# Side-chain swaps in a minibinder for a cupin domain protein

Our target is the (S)-ureidoglycine aminohydrolase cupin domain-containing protein from Actinomycetota.

Target sequence: MRAFSVRDAVLEADELDPAQIVSGTPAVSVLELGEGRGIWEITPGVVTDVEHDEIFVVLSGRATIEVEGGPAIEVGPGDVCLLDAGARTTWTVHETLRKVYQAH

Starting binder: NPAFDFYLALGMFYYRRYKLQFKNVKHYFRLKRIRRAYHRALRRALRRSGGGGAAAEAEFREAYREFLRELAELLREAAQ

In silico complex, binder last:
């Protein structure tokens, strides 16, 4: 049995592809928990991504996620979010956002 | 440091190239781990060298070689 505090977990800096940065100086940190699971954090800024299938729960922070061809949705603490593989997203991070995730 | 920036960009280039290529999600996770481990090795080598020099570049090259070896193994495995 292994237990991890999402709030207090110490994450390692991860390189963000400069081509994904639309504005600001967002920085990503991650703690991989294996089997597509982890804790991920991003600081304020605007980034794009092409997603994989993923479920995540936001612990803290706030962002607006826009799916190309779809709506822009604001997410914050306690929200459960589902991302579909191939979705082209733009994340506008308003407050440093930390999430726990399972990617498939 | 231009050498560090170059080797860092190579890791990102290959990650971007293959990130969406795998049908089996376990191969995608392995790609993520391989790239992250490679970039950590580059940062460690840079810190050991005090920001550069010939010794640092040799370490970057060795880290890159290991990254390519692991990537080649992953690609062969994914093609089976």
């Amino acid at each position: 049995m292994r237990a991890f505090s999402v709030r207090d977990a110490v994450l390692e800096a991860d390189e963000l592809d400069p081509a994904q940065i639309v504005s600001g100086t967002p920085a990503v940190s991650v703690l991989e928990l294996g089997e597509g699971r982890g804790i991920w954090e991003i600081t304020p800024g605007v980034v794009t991504d092409v997603e994989h299938d993923e479920i995540f729960v936001v612990l803290s922070g706030r962002a607006t996620i826009e799916v190309e061809g779809g709506p822009a949705i604001e997410v914050g603490p306690g929200d459960v979010c589902l991302l579909d593989a191939g979705a082209r997203t733009t994340w506008t991070v308003h407050e440093t956002l930390r999430k726990v995730y399972q990617a498939h | 440091n231009p050498a560090f920036d170059f080797y860092l960009a190579l890791g990102m280039f290959y990650y971007r190239r293959y990130k969406l290529q795998f049908k089996n999600v376990k191969h995608y996770f392995r790609l993520k781990r391989i790239r992250r481990a490679y970039h950590r090795a580059l940062r460690r080598a840079l810190r050991r060298s005090g920001g550069g020099g010939a010794a640092a570049e040799a370490e970057f090259r060795e880290a890159y070689r290991e990254f390519l070896r692991e990537l080649a193994e992953l690609l062969r495995e994914a093609a089976q």

Every structure here is computed rather than measured, so take each effect on binding as a prediction.

## Trial 1: M12F+Y28R

Taken as a pair, M12F+Y28R is predicted to favor binding strongly. In the binder's first helix, M12 rests against target E15 and D17, and the broader phenylalanine reaches L16 and P18 too. In the second helix, position 28 trades packing against target H52 for a hydrogen bond to the H104 backbone. Binder K19 and R40 also gain bonds to the target backbone. We can't divide the credit, and both swaps enter the parent sequence, the best design so far.

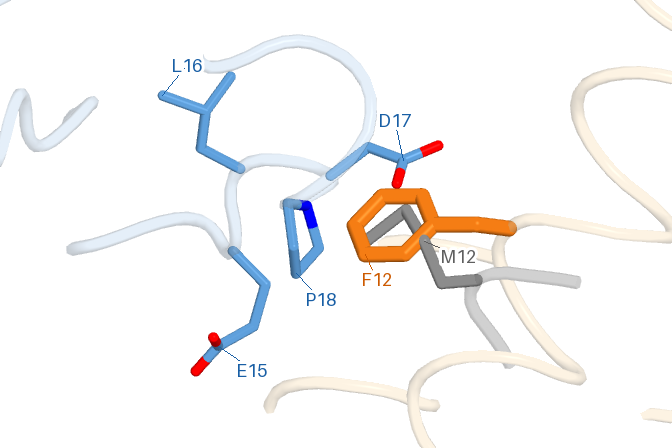
M12F beside target E15, L16, D17 and P18, with the old side chain gray, the new one orange and target residues blue. Here and below, any dashes link polar atoms that lie close in one sampled model; the text goes by what most predictions agree on, which may be fewer bonds.

## Trial 2: R43Y

With R43Y, the binder's predicted affinity falls. R43, in the second helix, forms a salt bridge with target E15. Tyrosine still touches that glutamate and hydrogen-bonds to it, but a neutral partner probably suits it less well. Binder L8 and R40 lose contacts too, and we keep the arginine.

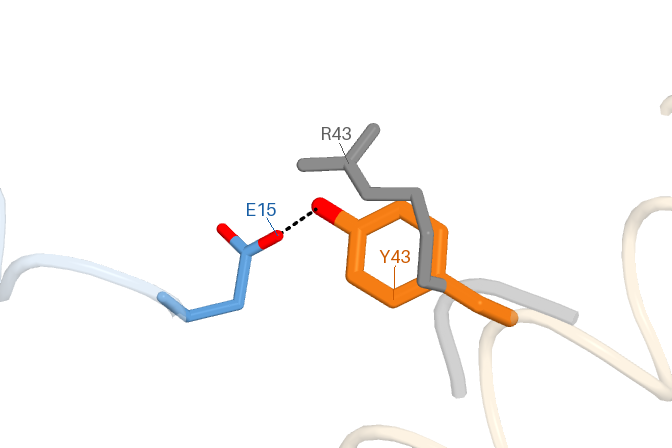
R43Y beside target E15.

## Trial 3: K19A+R33N

As a result of K19A+R33N, computed affinity decreases. Consider how much binder K19 does from the first helix: it forms a salt bridge with target D49, bonds to the V50 backbone, and holds H52 through packing and its own backbone. Alanine keeps none of this. Binder R33 only leans on target E32, which asparagine grazes, so the lysine is the likelier loss. Neither swap stays.

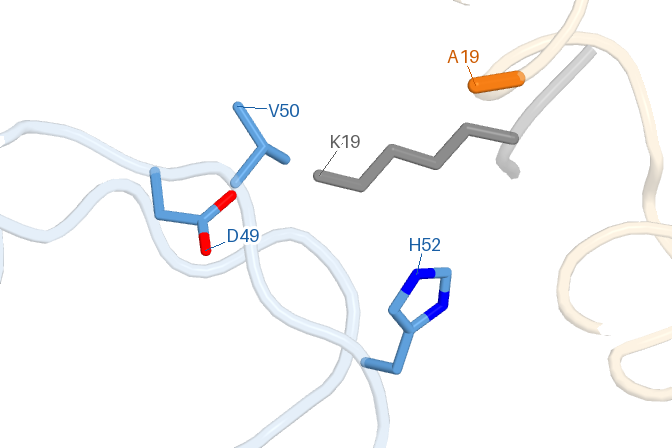
K19A with target D49, V50 and H52.

## Trial 4: F12Y+K32Y

Relative to the parent sequence, F12Y+K32Y is predicted to disfavor complex formation strongly. The variant can't be placed reliably on the target, so we have no new contacts to read. Binder K32 has no regular partner, while F12 covers target E15 through P18. An added hydroxyl may fit poorly there, but either swap could be responsible, and both are dropped.

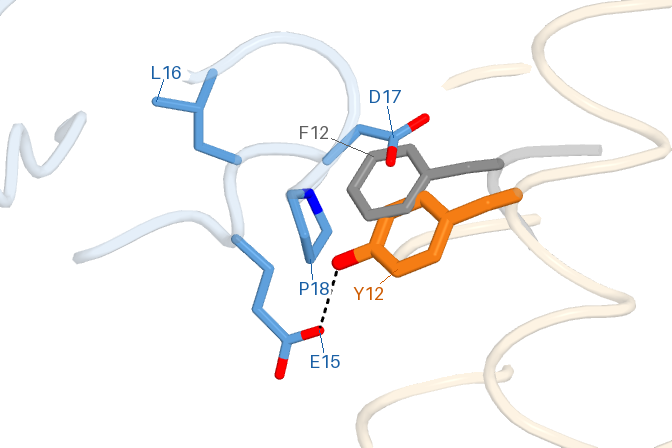
F12Y with target E15, L16, D17 and P18.

## Trial 5: F29L+R40Y

After F29L+R40Y, the binder is expected to lose affinity. Both sites lie in its second helix. F29 spans target E35, G36, A103 and H104, and the smaller leucine reaches only the first two. Tyrosine at 40 gives up arginine's salt bridge to target E12 and its bond to the A13 backbone. Both losses plausibly matter, and the parent sequence stands.

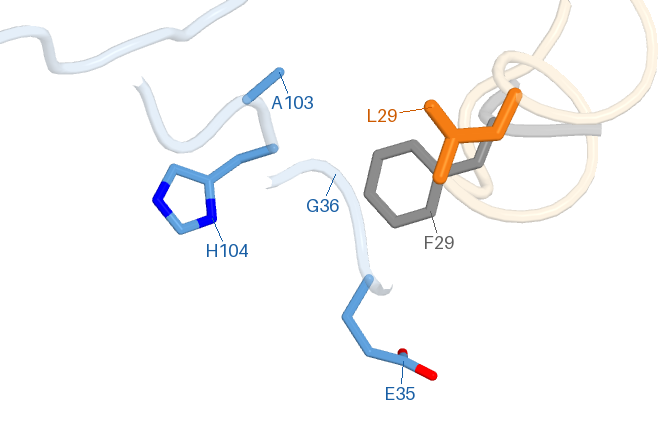
F29L among target E35, G36, A103 and H104.

## Trial 6: N1M

Honestly, the N1M mutant looks like an improvement in the predictions. Yet neither residue at the binder's N-terminus holds on to the target, and binder R40 even loses its bond to target A13. The contacts don't explain the gain, but M1 joins the parent sequence.

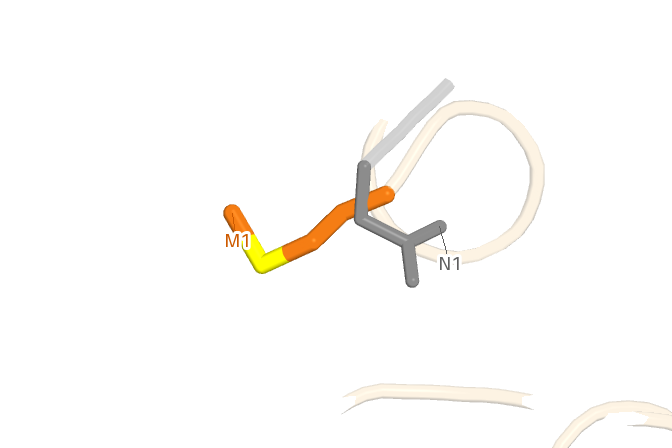
N1M, with no target residue near enough to draw.

## Trial 7: F29W+R36K

Taken together, F29W+R36K appears to disfavor modelled binding strongly. Tryptophan leaves the patch that binder F29 covers and touches target G34 instead. Binder R36 pairs with both target D14 and E32 and lies against V30; lysine keeps the E32 bridge but merely touches D14. Shape may matter even in these conservative swaps, and we take neither.

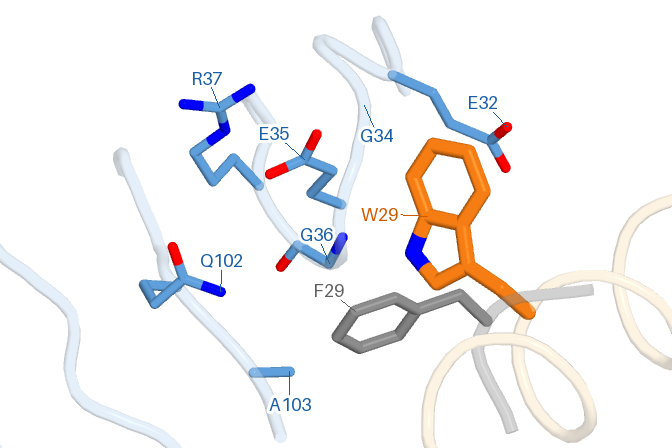
F29W with nearby target residues, including G34, E35, G36 and A103.

## Trial 8: V25E

With V25E, predicted affinity falls. Valine, in the binder's second helix, sits against target H104. Glutamate keeps that contact and adds hydrogen bonds to target H52 and the D53 backbone. So why the decline? Binder K19 loses its links to target D49, V50 and H52, which probably costs more than the new bonds repay. The parent sequence is unchanged.

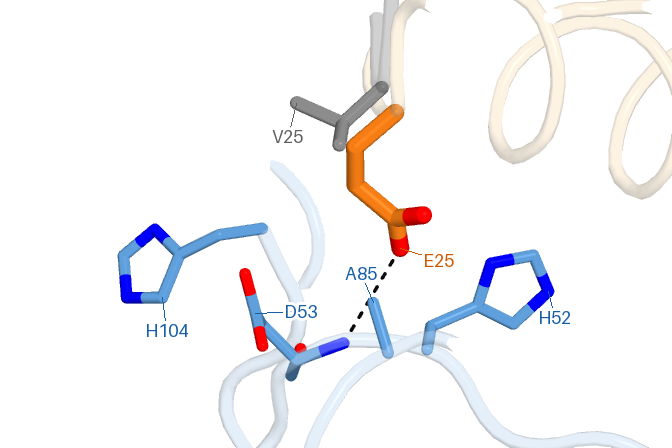
V25E near target H52, D53, A85 and H104, with the old binder laid onto the new pose.

## Trial 9: K19L+R35Y

As a result of K19L+R35Y, computed affinity decreases sharply, and no dependable arrangement of the complex emerges. In the parent sequence, K19 pairs with target D49 and R35 with target D14. Removing a positive charge from each helix plausibly releases two anchors at once. Both swaps are discarded.

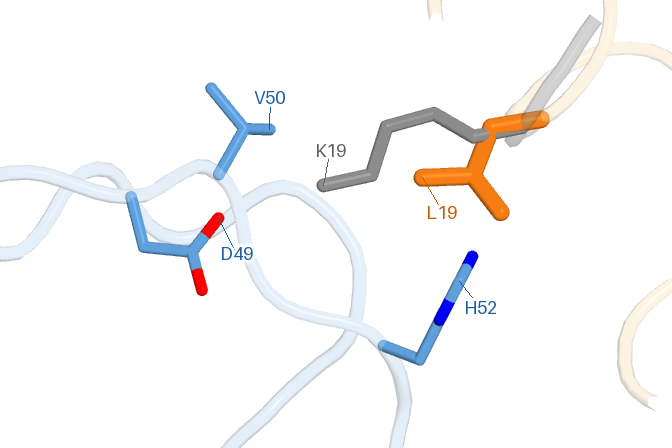
K19L near target D49, V50 and H52, with the variant laid onto the earlier design's pose.

## Trial 10: H39F

Relative to the parent sequence, H39F seems to disfavor the modelled complex. Both rings lie against target E15 from the binder's second helix, so the contacts say little. Perhaps polar histidine is the better neighbor for a carboxylate; binder R40 also loses its packing against target E12. We keep H39.

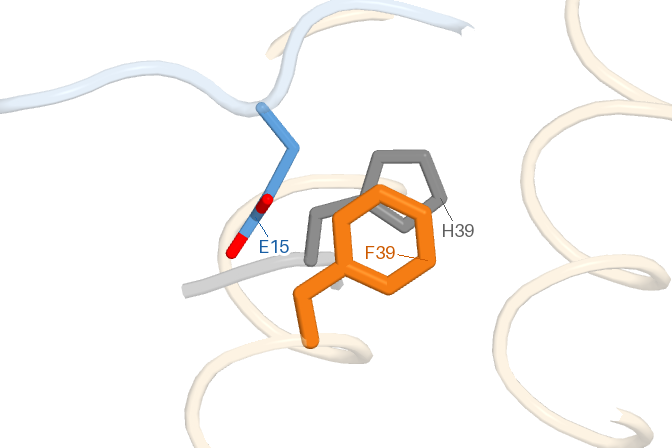
H39F next to target E15.

## Trial 11: F13K

After F13K, the binder is expected to gain affinity. This first-helix position has no lasting target contact either way, although binder R40 recovers its bond to the target's A13 backbone. Extra positive charge may suit the acidic surface from a distance, but that is an inference. K13 is carried forward.

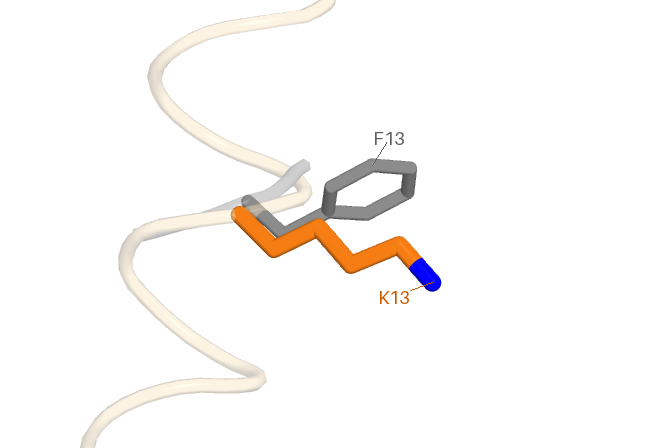
F13K, with no target residue within drawing range.

## Trial 12: F12H+R28V

Honestly, the F12H+R28V mutant looks like a big step backward in predicted binding. Histidine, smaller and more polar than phenylalanine, loses target L16. Valine touches target H52 but can't replace arginine's bond to the H104 backbone, and binder K19 lets go of target H52. We can't separate these effects, so F12 and R28 both remain under suspicion as losses, and both are kept.

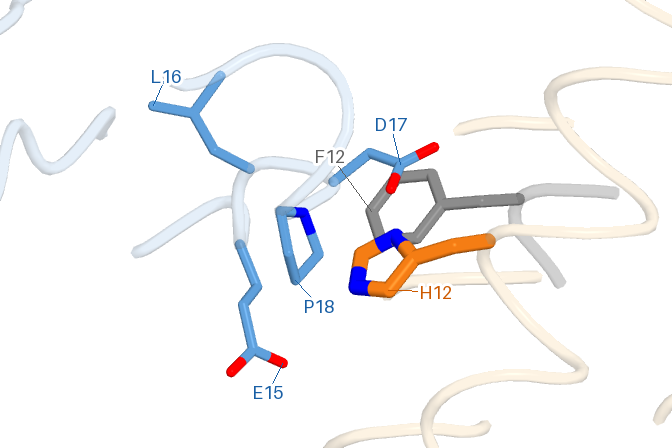
F12H alongside target E15, L16, D17 and P18.

## Trial 13: Y15P+R40D

Taken as a pair, Y15P+R40D is predicted to disfavor binding heavily, and the binder's placement becomes uncertain. Binder Y15 only brushes target H52, but proline could disrupt the first helix. Aspartate at 40 puts a negative charge where arginine pairs with target E12. Either might be enough, and neither is adopted.

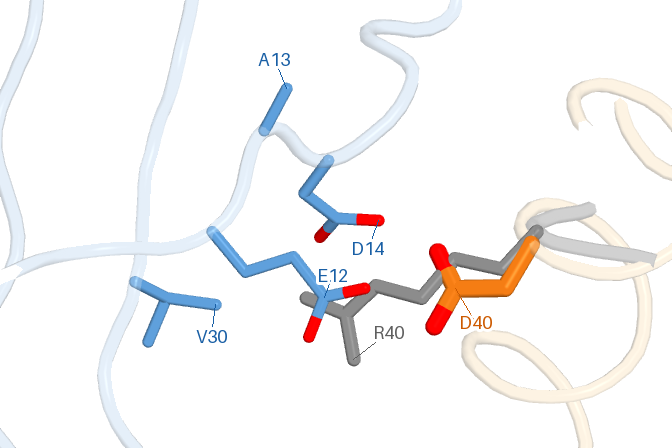
R40D near target E12, A13, D14 and V30, with the variant laid onto the earlier design's pose.

## Trial 14: L8A+R43D

With L8A+R43D, modelled affinity falls steeply. Both swaps concern target E15. Alanine withdraws the packing that L8 supplies from the binder's first helix, while aspartate replaces R43's salt bridge with a like charge close by. Repulsion probably compounds the lost contact, and we stay with the parent sequence.

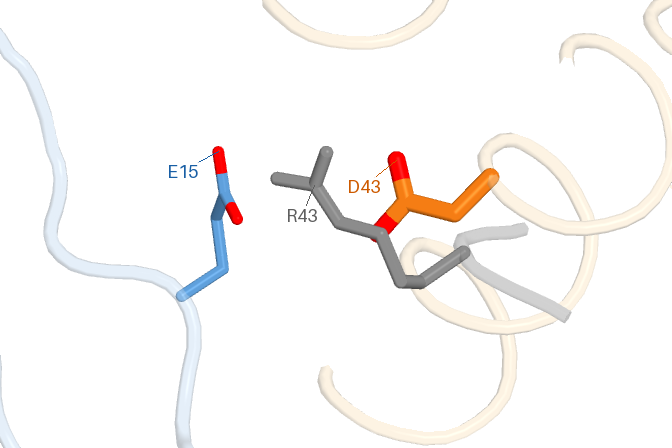
R43D beside target E15.

## Trial 15: R36F+R40K

As a result of R36F+R40K, predicted affinity decreases greatly. Phenylalanine lies against target E12, D14 and V30, but the salt bridges to D14 and E32 are gone. Lysine at 40 preserves the bridge to target E12 while losing the A13 bond. That points toward binder position 36 without isolating it. Both arginines stay.

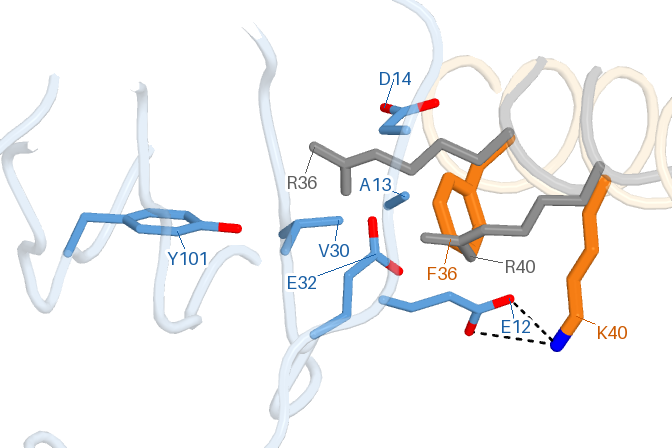
R36F+R40K among target E12, A13, D14, V30, E32 and Y101.

## Trial 16: L8R+V25E

Relative to the parent sequence, L8R+V25E is predicted to favor complex formation. Arginine keeps leucine's packing against target E15 and adds a salt bridge. Remember that V25E alone fares worse in an earlier background. Here the glutamate hydrogen-bonds to target H104, and binder K19 keeps its partners. R8 may drive the gain, but we never see it alone. Both swaps are carried forward.

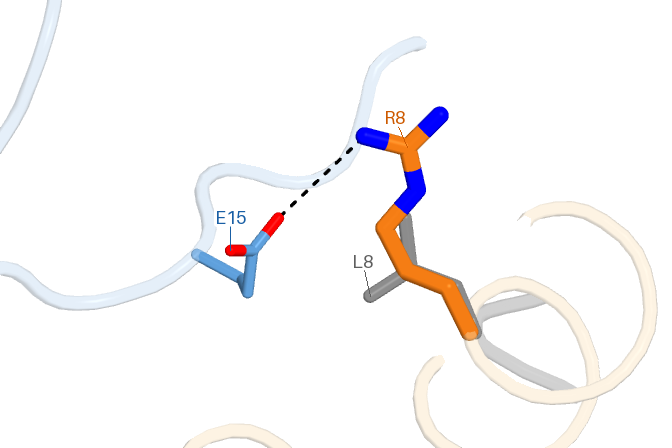
L8R next to target E15.

## Trial 17: L20Q

After L20Q, the binder is expected to show a large loss in affinity. L20 sits in the loop between its helices and now rests on target V50. Polar glutamine gives up that hydrophobic contact, and hydrogen bonds from binder K19 to target H52 and binder E25 to target H104 vanish too. Leucine may steady this whole region, so it stays.

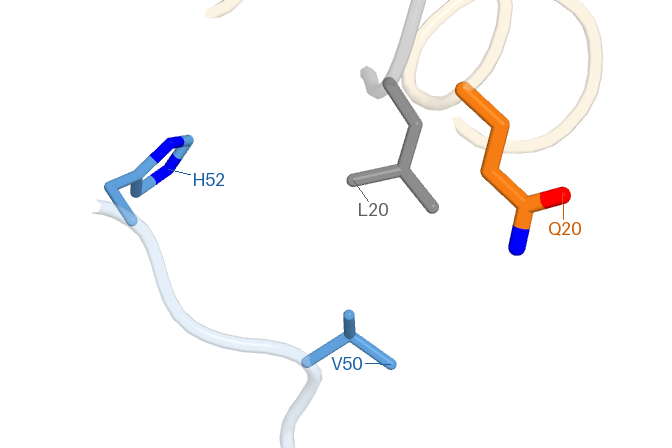
L20Q with target V50 and H52.

## Trial 18: F12L+R33Y

Honestly, the F12L+R33Y mutant looks like a major setback for computed binding. Leucine retains target E15 and D17 but misses L16 and P18, while tyrosine settles against target E32, which binder R33 now hardly reaches. The binder shifts, breaking K19's polar links and bringing its E25 near the like charge of target D53. Either swap could cause the shift, and both are dropped.

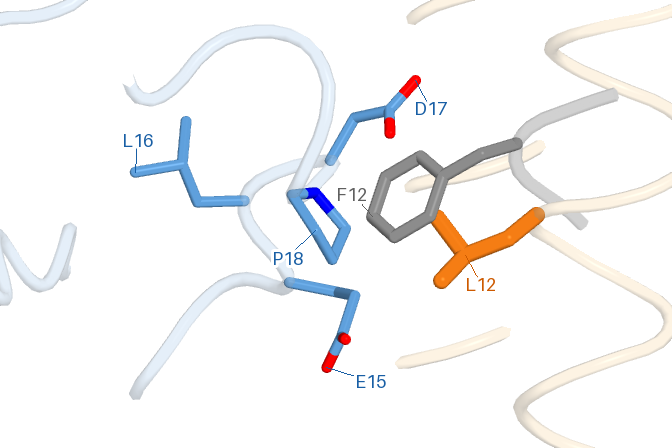
F12L alongside target E15, L16, D17 and P18.

## Trial 19: L20I

Taken on its own, L20I appears to disfavor predicted binding strongly. Isoleucine is just as greasy as leucine but branches nearer the backbone, and it loses target V50. Binder K19 again releases target H52, and binder E25 loses its bond to target H104. Hydrophobicity alone seems insufficient here, and we keep leucine.

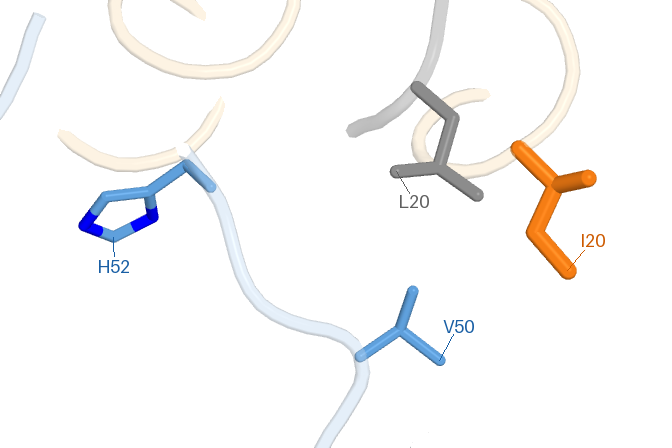
L20I with target V50 and H52.

## The design with N1M+L8R+M12F+F13K+V25E+Y28R

The best design overall comes from trial 16. It is predicted to bind far better than the start, with a confidently modelled interface.

Final binder: MPAFDFYRALGFKYYRRYKLQFKNEKHRFRLKRIRRAYHRALRRALRRSGGGGAAAEAEFREAYREFLRELAELLREAAQ

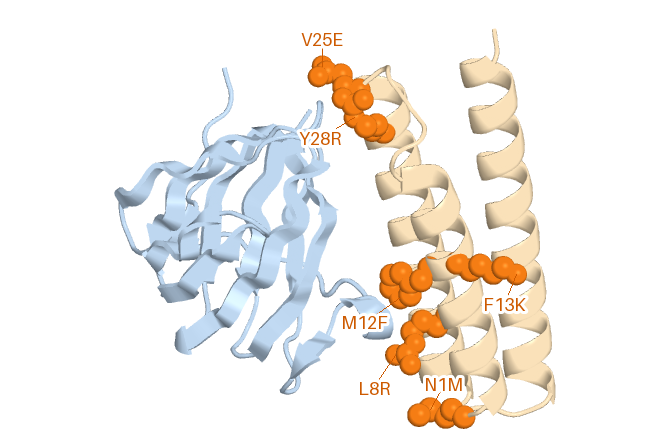
The final complex, with the target pale blue, the binder pale orange and side chains that differ from the start as orange spheres.

So what does this target want? The predictions favor positive charge facing its acids: binder R8 and R43 at target E15, R16 at target D17, K19 at target D49, R35 at target D14, R36 at target D14 and E32, and R40 at target E12.

They also favor particular shapes: phenylalanine at binder 12 across target E15 through P18, leucine at binder 20 on target V50, and phenylalanine at binder 29 against target E35, G36, A103 and H104. Polar residues complete the interface, with binder H39 beside target E15, and binder E25 and R28 bonding to target H104. Many of these preferences rest on paired swaps, so hold them loosely.

The predictions argue against neutralizing or reversing the binder's salt-bridging charges, placing proline in a helix, or assuming that similar hydrophobic residues are interchangeable. They also disfavor new contacts that come at the expense of those binder K19 already makes.